Mutations in a nanobody designed against ClpS

The target was ClpS, the adapter protein of the ATP-dependent Clp protease, from the Sinorhizobium/Ensifer group. The site lay mainly on two helical stretches, with a few residues from the adjoining loops. No binding measurements were involved here: every structure and outcome was predicted.

Target sequence: MSDDGLAAKPKLKPKPKLERPKLYKVILVNDDYTPRDFVVMVLKAVFHMSEEAGYRVMMTAHKMGVSVVVVCVRDIAETKAKEATDLAKDAGFPLMFMTEPEE

Starting nanobody (VHH) sequence: EVQLVESGGGLVQPGGSLRLSCAASGFNFGSSFSIGWVRRAPGKGEELVAYLKQSLGVTWYADSVKGRFTISADISKNTAYLQMNSLRVEDTAVYYCARIVKDPETGEFTRYWGQGTLVTVSS

Modelled complex:
Amino acid sequence: MSDDGLAAKPKLKPKPKLERPKLYKVILVNDDYTPRDFVVMVLKAVFHMSEEAGYRVMMTAHKMGVSVVVVCVRDIAETKAKEATDLAKDAGFPLMFMTEPEE
Amino acid sequence: EVQLVESGGGLVQPGGSLRLSCAASGFNFGSSFSIGWVRRAPGKGEELVAYLKQSLGVTWYADSVKGRFTISADISKNTAYLQMNSLRVEDTAVYYCARIVKDPETGEFTRYWGQGTLVTVSS
């Protein structure tokens, strides 16, 4: 008997599914052609970062090859990565953002 | 057919100003409008000097021209502009307005630009 609404009982608390949405990282991939201040502009425009946070993320990608931009649910991560990559391609730069699951 | 026609180039002394125009046809500068100005100087590759993406409300300028150049658009005239102030000899180049369009079906990006307009900065 798994019916939470069985007769005479008030429904005292919701039983949410405890399935958390799988989270995904949006990853900035370094390249040698995109100007640094253009990278920061993309981080500010698409991910709403401050200039200081954007610069830090850009410099991490420059030093380490990649940098994590944000962690969020899959649909949002994929949409934002595509928007940022397309913005760069629209300006003629090879700048790339990817997604991968957070472990 | 998408066409872009640049105009407004010429000979100018250092410190002078020019306004370049980019007339578009075959598409509208609607809500998804974006445009860039690219220059090619002798012996150098191409350089994006200014970029406008209207849907995001952003502009971007290369460090070499920041504070001196201003990109803008007049949607009613389907025309983009590059106001160039405090010109330097190093700004001598052929200037192109460029639009890169993503094909919604294939996802491929196609670049459109015109024949360019020559800007010569010389004393």

Residues are numbered sequentially along each chain, not by an antibody scheme. In the starting model, binder residues Ser34, Tyr51, Lys53 and Ile100 surrounded target Asp90, while binder Trp60 lay against target Pro35, Asp37, Phe38 and Met41. Each round mutated the current lead, meaning the best binder so far, beginning with this design.

Round 1 changed Ser34 to Tyr in CDR1. Versus the current lead, the variant was predicted to be a far weaker binder. The serine had hydrogen bonded to target Asp90, whereas the variant could not be placed reliably on the target. The aromatic ring may have been too large for the space.

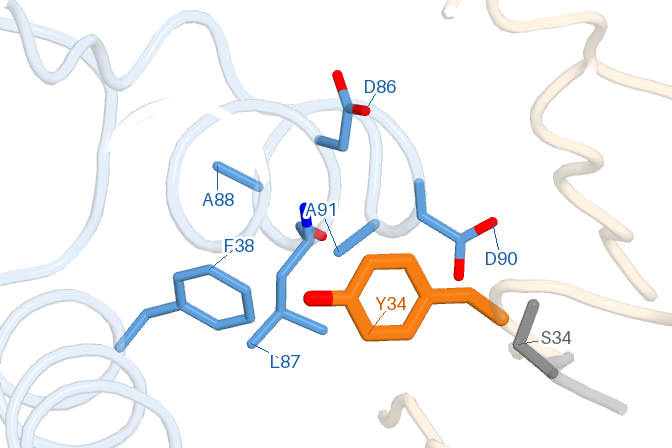
Ser34 to Tyr, laid onto the earlier pose near target Leu87, Asp90 and Ala91, with the old side chain gray, the new one orange and target residues blue. Only one of the repeated predictions is pictured each time, with dashes for its possible hydrogen bonds; a bond that most other predictions lack is treated as absent in the text.

In round 2, the Ser34 to Gln variant, modelled with the target, seemed a much weaker binder. No trustworthy pose emerged. Glutamine can donate hydrogen bonds, but its longer side chain probably could not reproduce serine's short link to target Asp90.

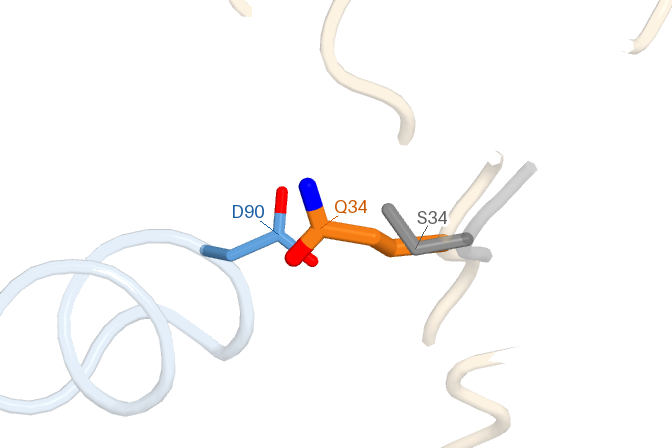
Ser34 to Gln, superimposed on the earlier pose beside target Asp90.

With Tyr51 to Ile in round 3, the complex was predicted to be far less stable. This CDR2 tyrosine had rested against target Leu87, Asp90 and Ala91 and hydrogen bonded to Asp90. The variant's placement was uncertain, plausibly because isoleucine supplied neither the flat ring nor the hydroxyl.

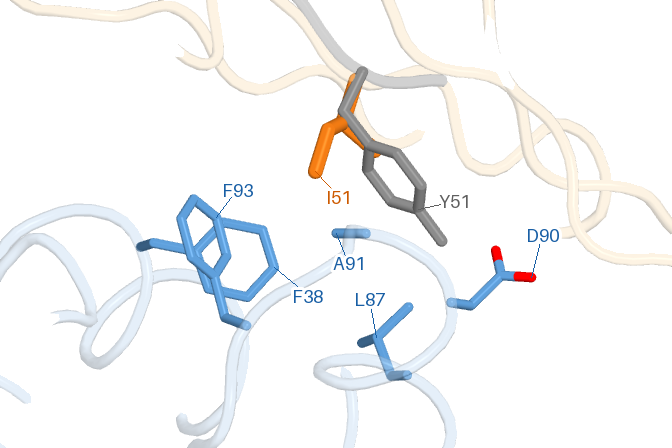
Tyr51 to Ile, overlaid on the earlier pose near target Leu87, Asp90 and Ala91.

Round 4 changed Lys53 to Leu in CDR2, and predicted binding fell far below that of the current lead. Lysine had lain against target Leu87 and formed a salt bridge with Asp90. Leucine offered no polar group to that carboxylate, but without a dependable pose the cause remained unclear.

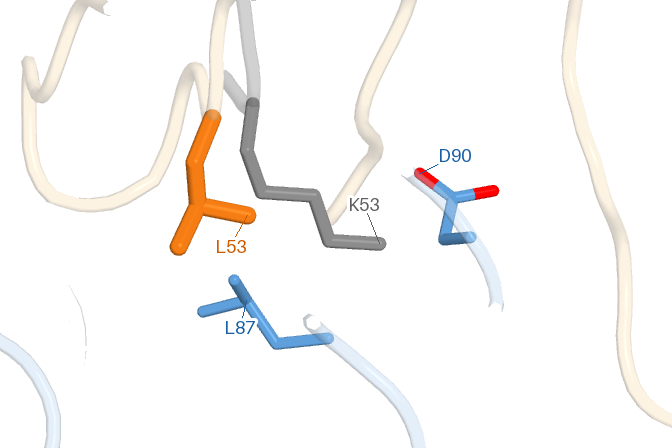
Lys53 to Leu, with target Leu87 and Asp90.

Round 5 combined Tyr51 to Arg with Leu56 to Phe, and the modelled variant appeared to bind much more weakly. Both original CDR2 residues had touched target Leu87, a nonpolar surface that may suit a charged arginine poorly. The variant had no settled position, and the two effects could not be separated.

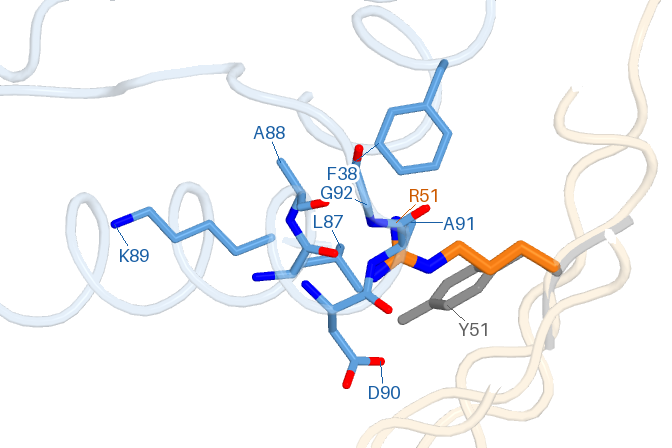
Tyr51 to Arg, laid onto the earlier pose near target Phe38, Leu87 and Asp90.

When the binder acquired Ser34 to Thr in round 6, the complex was expected to be far less stable. Threonine kept a hydroxyl like the one that had bonded to target Asp90, yet gave no reliable pose. Even one extra methyl group was apparently hard to accommodate.

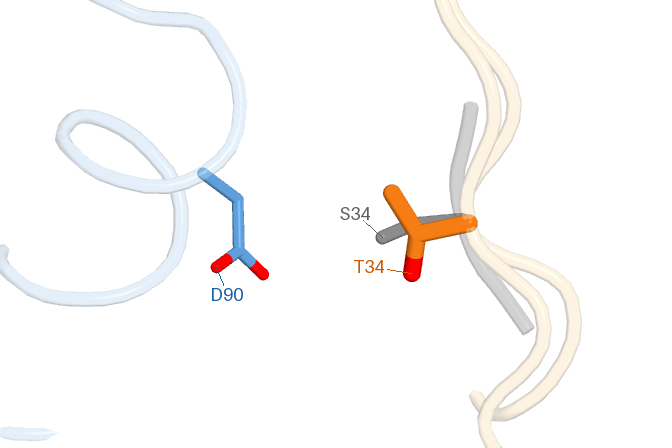
Ser34 to Thr, beside target Asp90.

Round 7 changed Lys53 to Arg, giving a far weaker predicted binder than the current lead. The charge that had paired with target Asp90 remained, but the binding geometry became uncertain. Positive charge alone seemed insufficient, and the broader guanidinium group may have fitted poorly beside target Leu87.

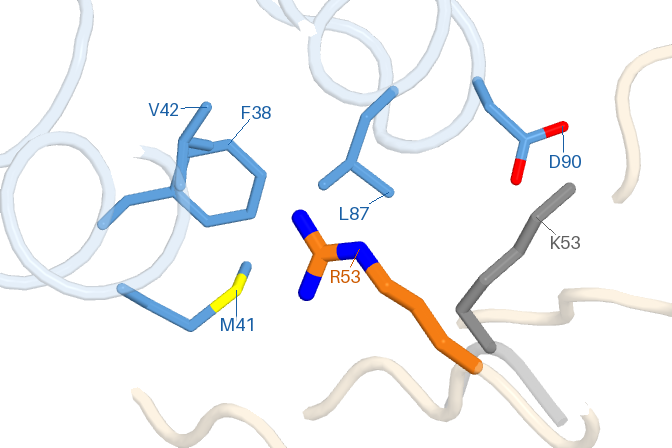
Lys53 to Arg, overlaid on the earlier pose near target Met41, Leu87 and Asp90.

In round 8, the variant carrying Tyr51 to Leu and Phe109 to Asn looked a much weaker binder when modelled. Phe109, in CDR3, had covered target Asp86 and Lys89. The pair removed two aromatic rings and the tyrosine hydroxyl that bonded to target Asp90. Either mutation might explain why no convincing complex formed.

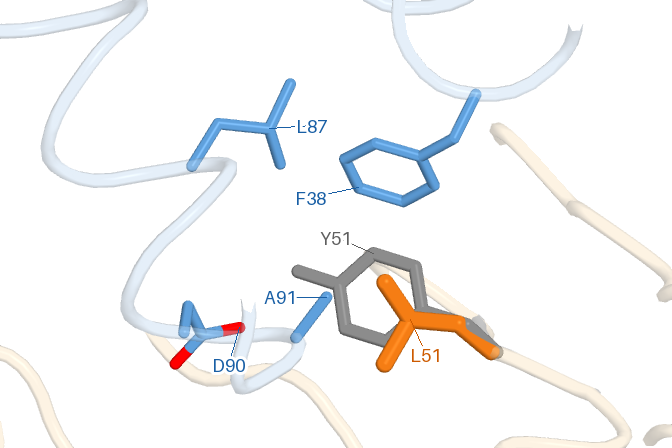
Tyr51 to Leu, superimposed on the earlier pose near target Leu87, Asp90 and Ala91.

Given Ile100 to Leu and Phe109 to Arg in round 9, the computed complex was far less stable. Ile100, also in CDR3, had leaned on target Asp90. Leucine shifted the branch point there, while arginine replaced a ring beside target Lys89 with a like charge. The pose was too uncertain to show which mattered.

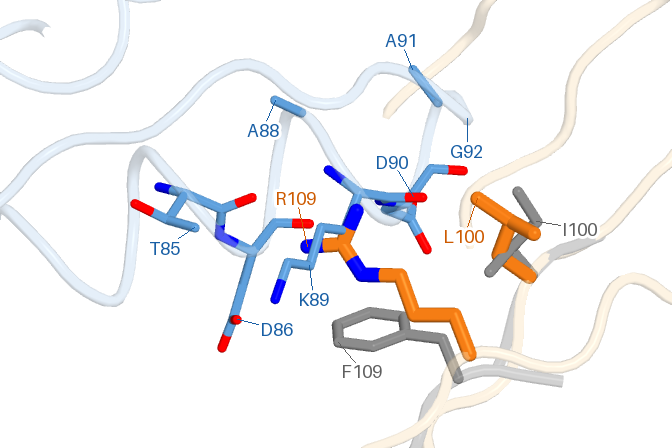
Ile100 to Leu and Phe109 to Arg, laid onto the earlier pose near target Asp86, Lys89 and Asp90.

Round 10 paired Lys102 to Tyr with Phe109 to Glu in CDR3. Against the current lead, this was predicted to bind far more weakly. Lys102 had formed a salt bridge with target Asp86, although it also sat near target Lys82. No credible pose resulted, perhaps because the pair removed a positive charge and added a negative one near Asp86.

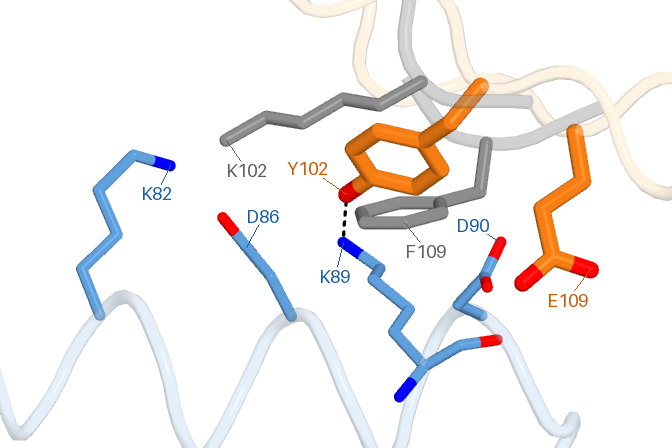
Lys102 to Tyr and Phe109 to Glu, with target Lys82, Asp86, Lys89 and Asp90.

In round 11, the Phe109 to Trp variant, modelled with the target, seemed a stronger binder. Tryptophan kept the packing against target Asp86 and Lys89 and also reached Asp90. The larger ring probably helped by covering more of the helix surface. This variant replaced the starting design as the current lead.

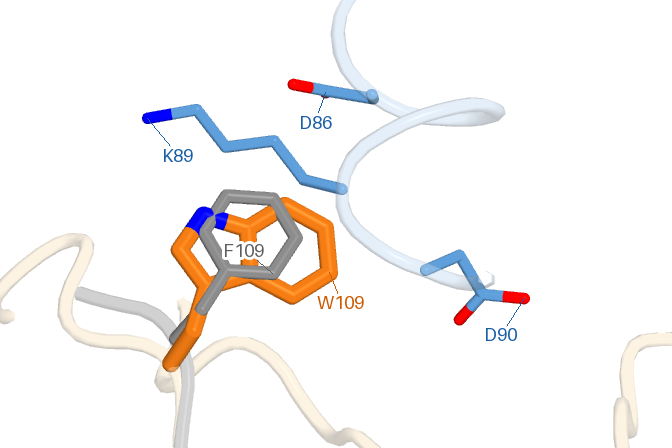
Phe109 to Trp, with target Asp86, Lys89 and Asp90.

With Ile100 to Asn added in round 12, the complex was predicted to be more stable. Asparagine lay against target Asp90 as isoleucine had, and also hydrogen bonded to its backbone, which suggested that an amide suited this polar spot. Binder Lys102 gained packing against target Asp86 as well. The current lead now carried Asn100 and Trp109.

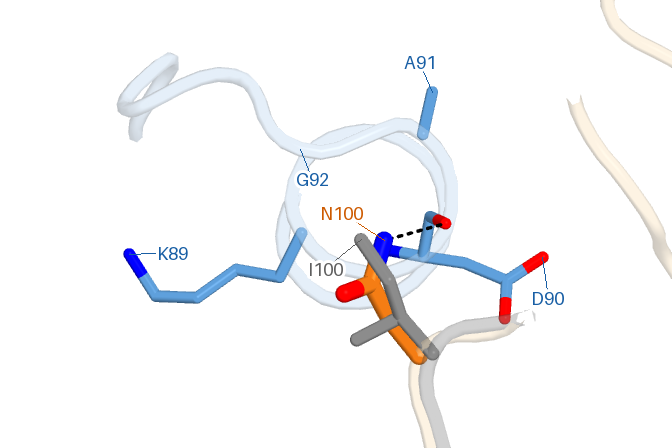
Ile100 to Asn, with target Lys89, Asp90, Ala91 and Gly92.

Round 13 combined Ser34 to Thr with Leu56 to Phe. Versus the current lead, predicted binding was far weaker. Thr34 touched target Asp90 without serine's hydrogen bond. Phe56 kept the contact with target Leu87 and added Val46 and Glu83, while binder Trp60 lost its contact with target Phe93. Round 6 made threonine a likely contributor, leaving the effect of Phe56 unresolved.

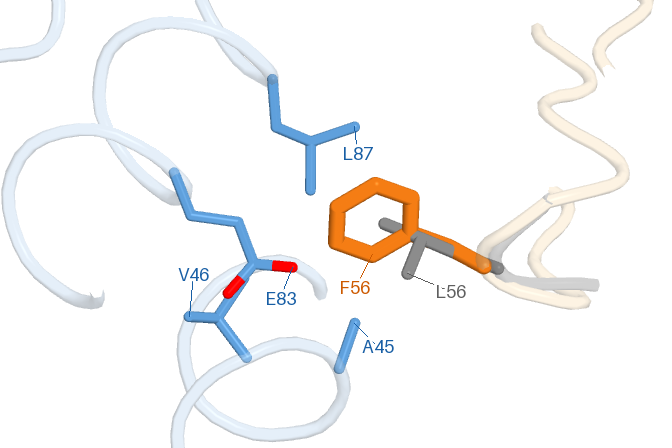
Leu56 to Phe, with target Ala45, Val46, Glu83 and Leu87.

In round 14, the variant with Lys53 to Asn and Val58 to Leu appeared a stronger binder in the model. Asn53 gave up the salt bridge and only grazed target Leu87 and Asp90. Further along CDR2, valine had touched just target Met41, whereas leucine also reached Ala45 and Leu87. Binder Trp60 picked up packing against Met41, a contact also seen at the start.

Fuller coverage of this hydrophobic patch may have outweighed the lost salt bridge, although neither mutation was tested alone. Both joined the current lead.

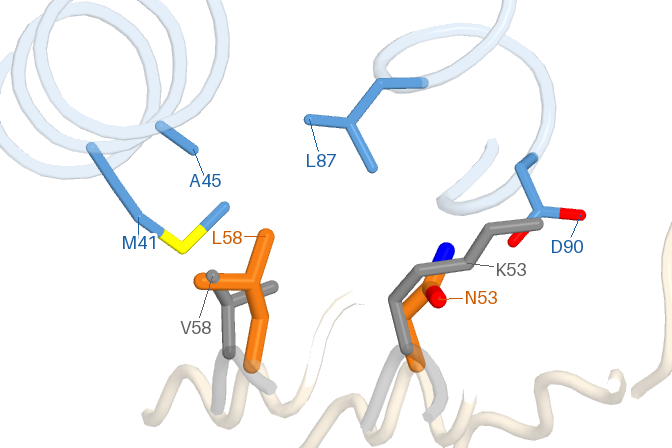
Lys53 to Asn and Val58 to Leu, with target Met41, Ala45, Leu87 and Asp90.

When the binder took Leu58 to Tyr in round 15, the complex was expected to be much less stable. Tyrosine hydrogen bonded to target Asp37 and lay against Phe38 and Met41, but no longer reached Ala45 or Leu87. Binder Leu48, Tyr51 and Trp60 also lost packing against target Ala91, Leu87 and Asp37, respectively. The new bond apparently could not repay this wider disruption.

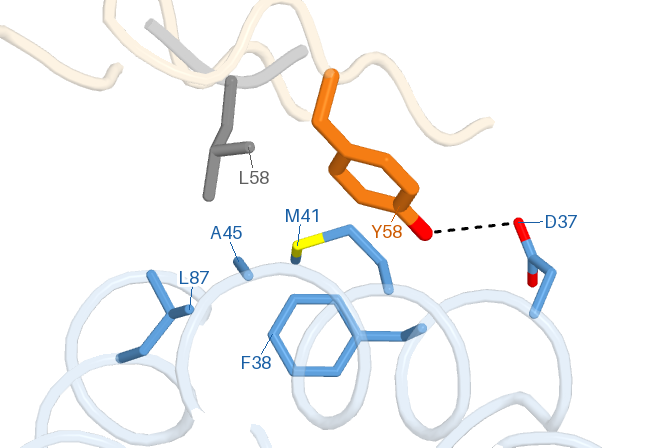
Leu58 to Tyr, with target Asp37, Phe38, Met41, Ala45 and Leu87.

Round 16 changed Thr59 to Met in CDR2, and the variant was predicted to bind about as well as the current lead. Both side chains only brushed target Met41, so the added hydrophobic length probably found little to cover. The mutation was not kept.

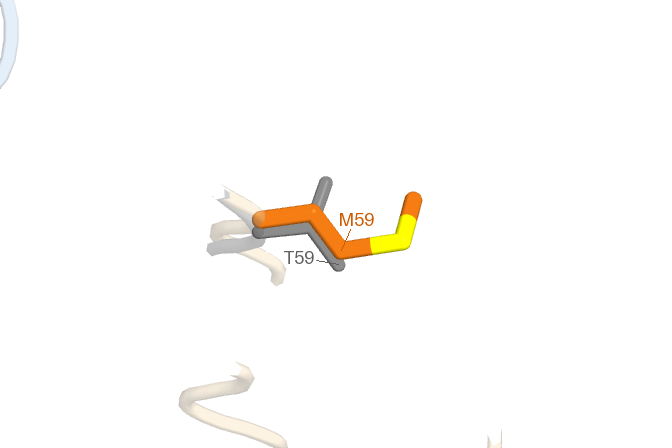
Thr59 to Met, with no target residue near enough to be drawn.

In round 17, the modelled Ser34 to Phe variant seemed a far weaker binder. The ring rested against target Asp90 in place of the hydrogen bond. As with the other replacements here, a larger side chain appeared a poor substitute for a compact hydroxyl beside the carboxylate.

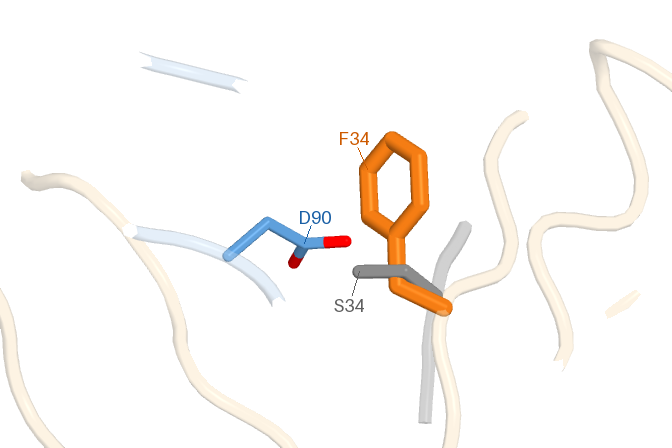
Ser34 to Phe, beside target Asp90.

With Trp109 to Arg in round 18, the complex was predicted to be less stable. Arginine still touched target Lys89, formed salt bridges with Asp86 and Asp90, and hydrogen bonded to the Asp86 backbone. However, the ring's packing on both aspartates disappeared, as did that of binder Leu48 on target Ala91 and binder Lys102 on target Asp86. Surface charge pairs compete with water and may have been worth less than the lost packing. Trp109 stayed.

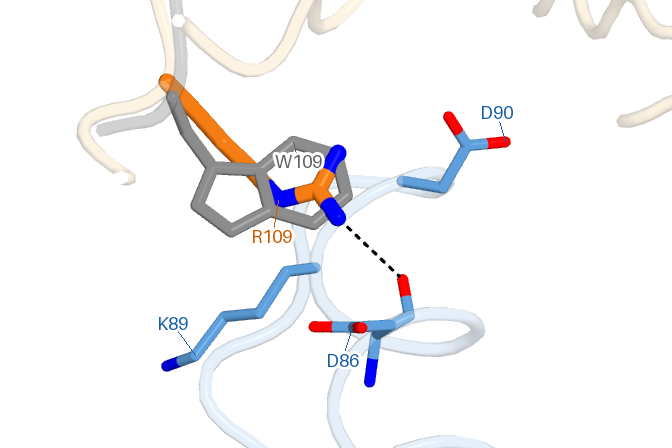
Trp109 to Arg, with target Asp86, Lys89 and Asp90.

Round 19 changed Gly30 to Asp in CDR1. Compared with the current lead, the variant was predicted to be about equally good as a binder. Neither residue made a consistent contact with the target, which probably explained the result, and glycine was retained.

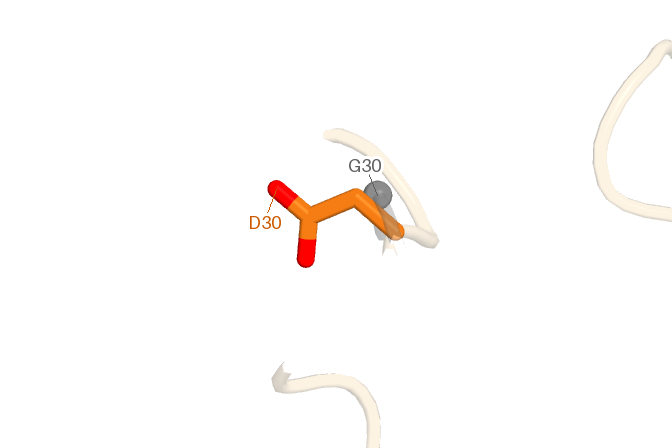
Gly30 to Asp, with no target residue close enough to show.

The best design overall came from round 14 and carried Lys53 to Asn, Val58 to Leu, Ile100 to Asn and Phe109 to Trp. It was predicted to bind far better than the starting design, and its interface was modelled with confidence.

Final nanobody sequence: EVQLVESGGGLVQPGGSLRLSCAASGFNFGSSFSIGWVRRAPGKGEELVAYLNQSLGLTWYADSVKGRFTISADISKNTAYLQMNSLRVEDTAVYYCARNVKDPETGEWTRYWGQGTLVTVSS

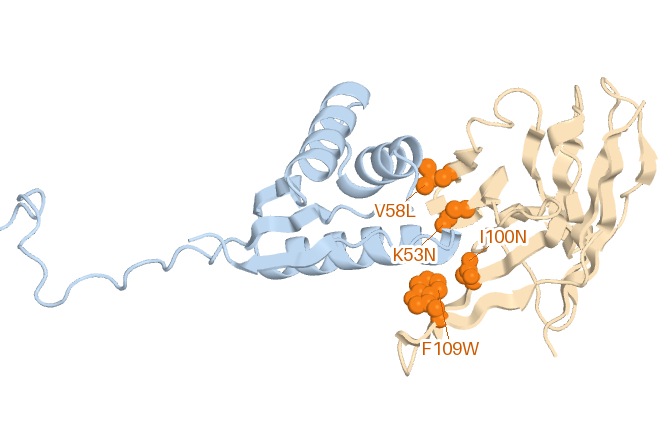
The whole final complex, with the target pale blue, the binder pale orange and the side chains that differ from the start as orange spheres.

Taken together, the predictions favored a binder that surrounded target Asp90 with well-fitted hydrogen bonding groups: a small serine at position 34, an asparagine at 100 reaching the backbone, and a tyrosine at 51 that also covered target Leu87 and Ala91. At binder position 109 they preferred a broad tryptophan ring over phenylalanine or arginine. They also favored leucine at 58, against target Met41, Ala45 and Leu87, in combination with asparagine at 53, so a salt bridge from 53 was dispensable in that setting.

The rest of the modelled interface rested on binder residues never varied alone. Trp60 covered the patch around target Phe38, Leu48 and Leu56 added nonpolar packing, and Lys66 and Lys102 paired with target Asp37 and Asp86, respectively. The predictions argued against enlarging binder Ser34, replacing Tyr51, or placing leucine or arginine at 53 or tyrosine at 58. New polar bonds were favored where they preserved the surrounding packing and disfavored where they came at its expense.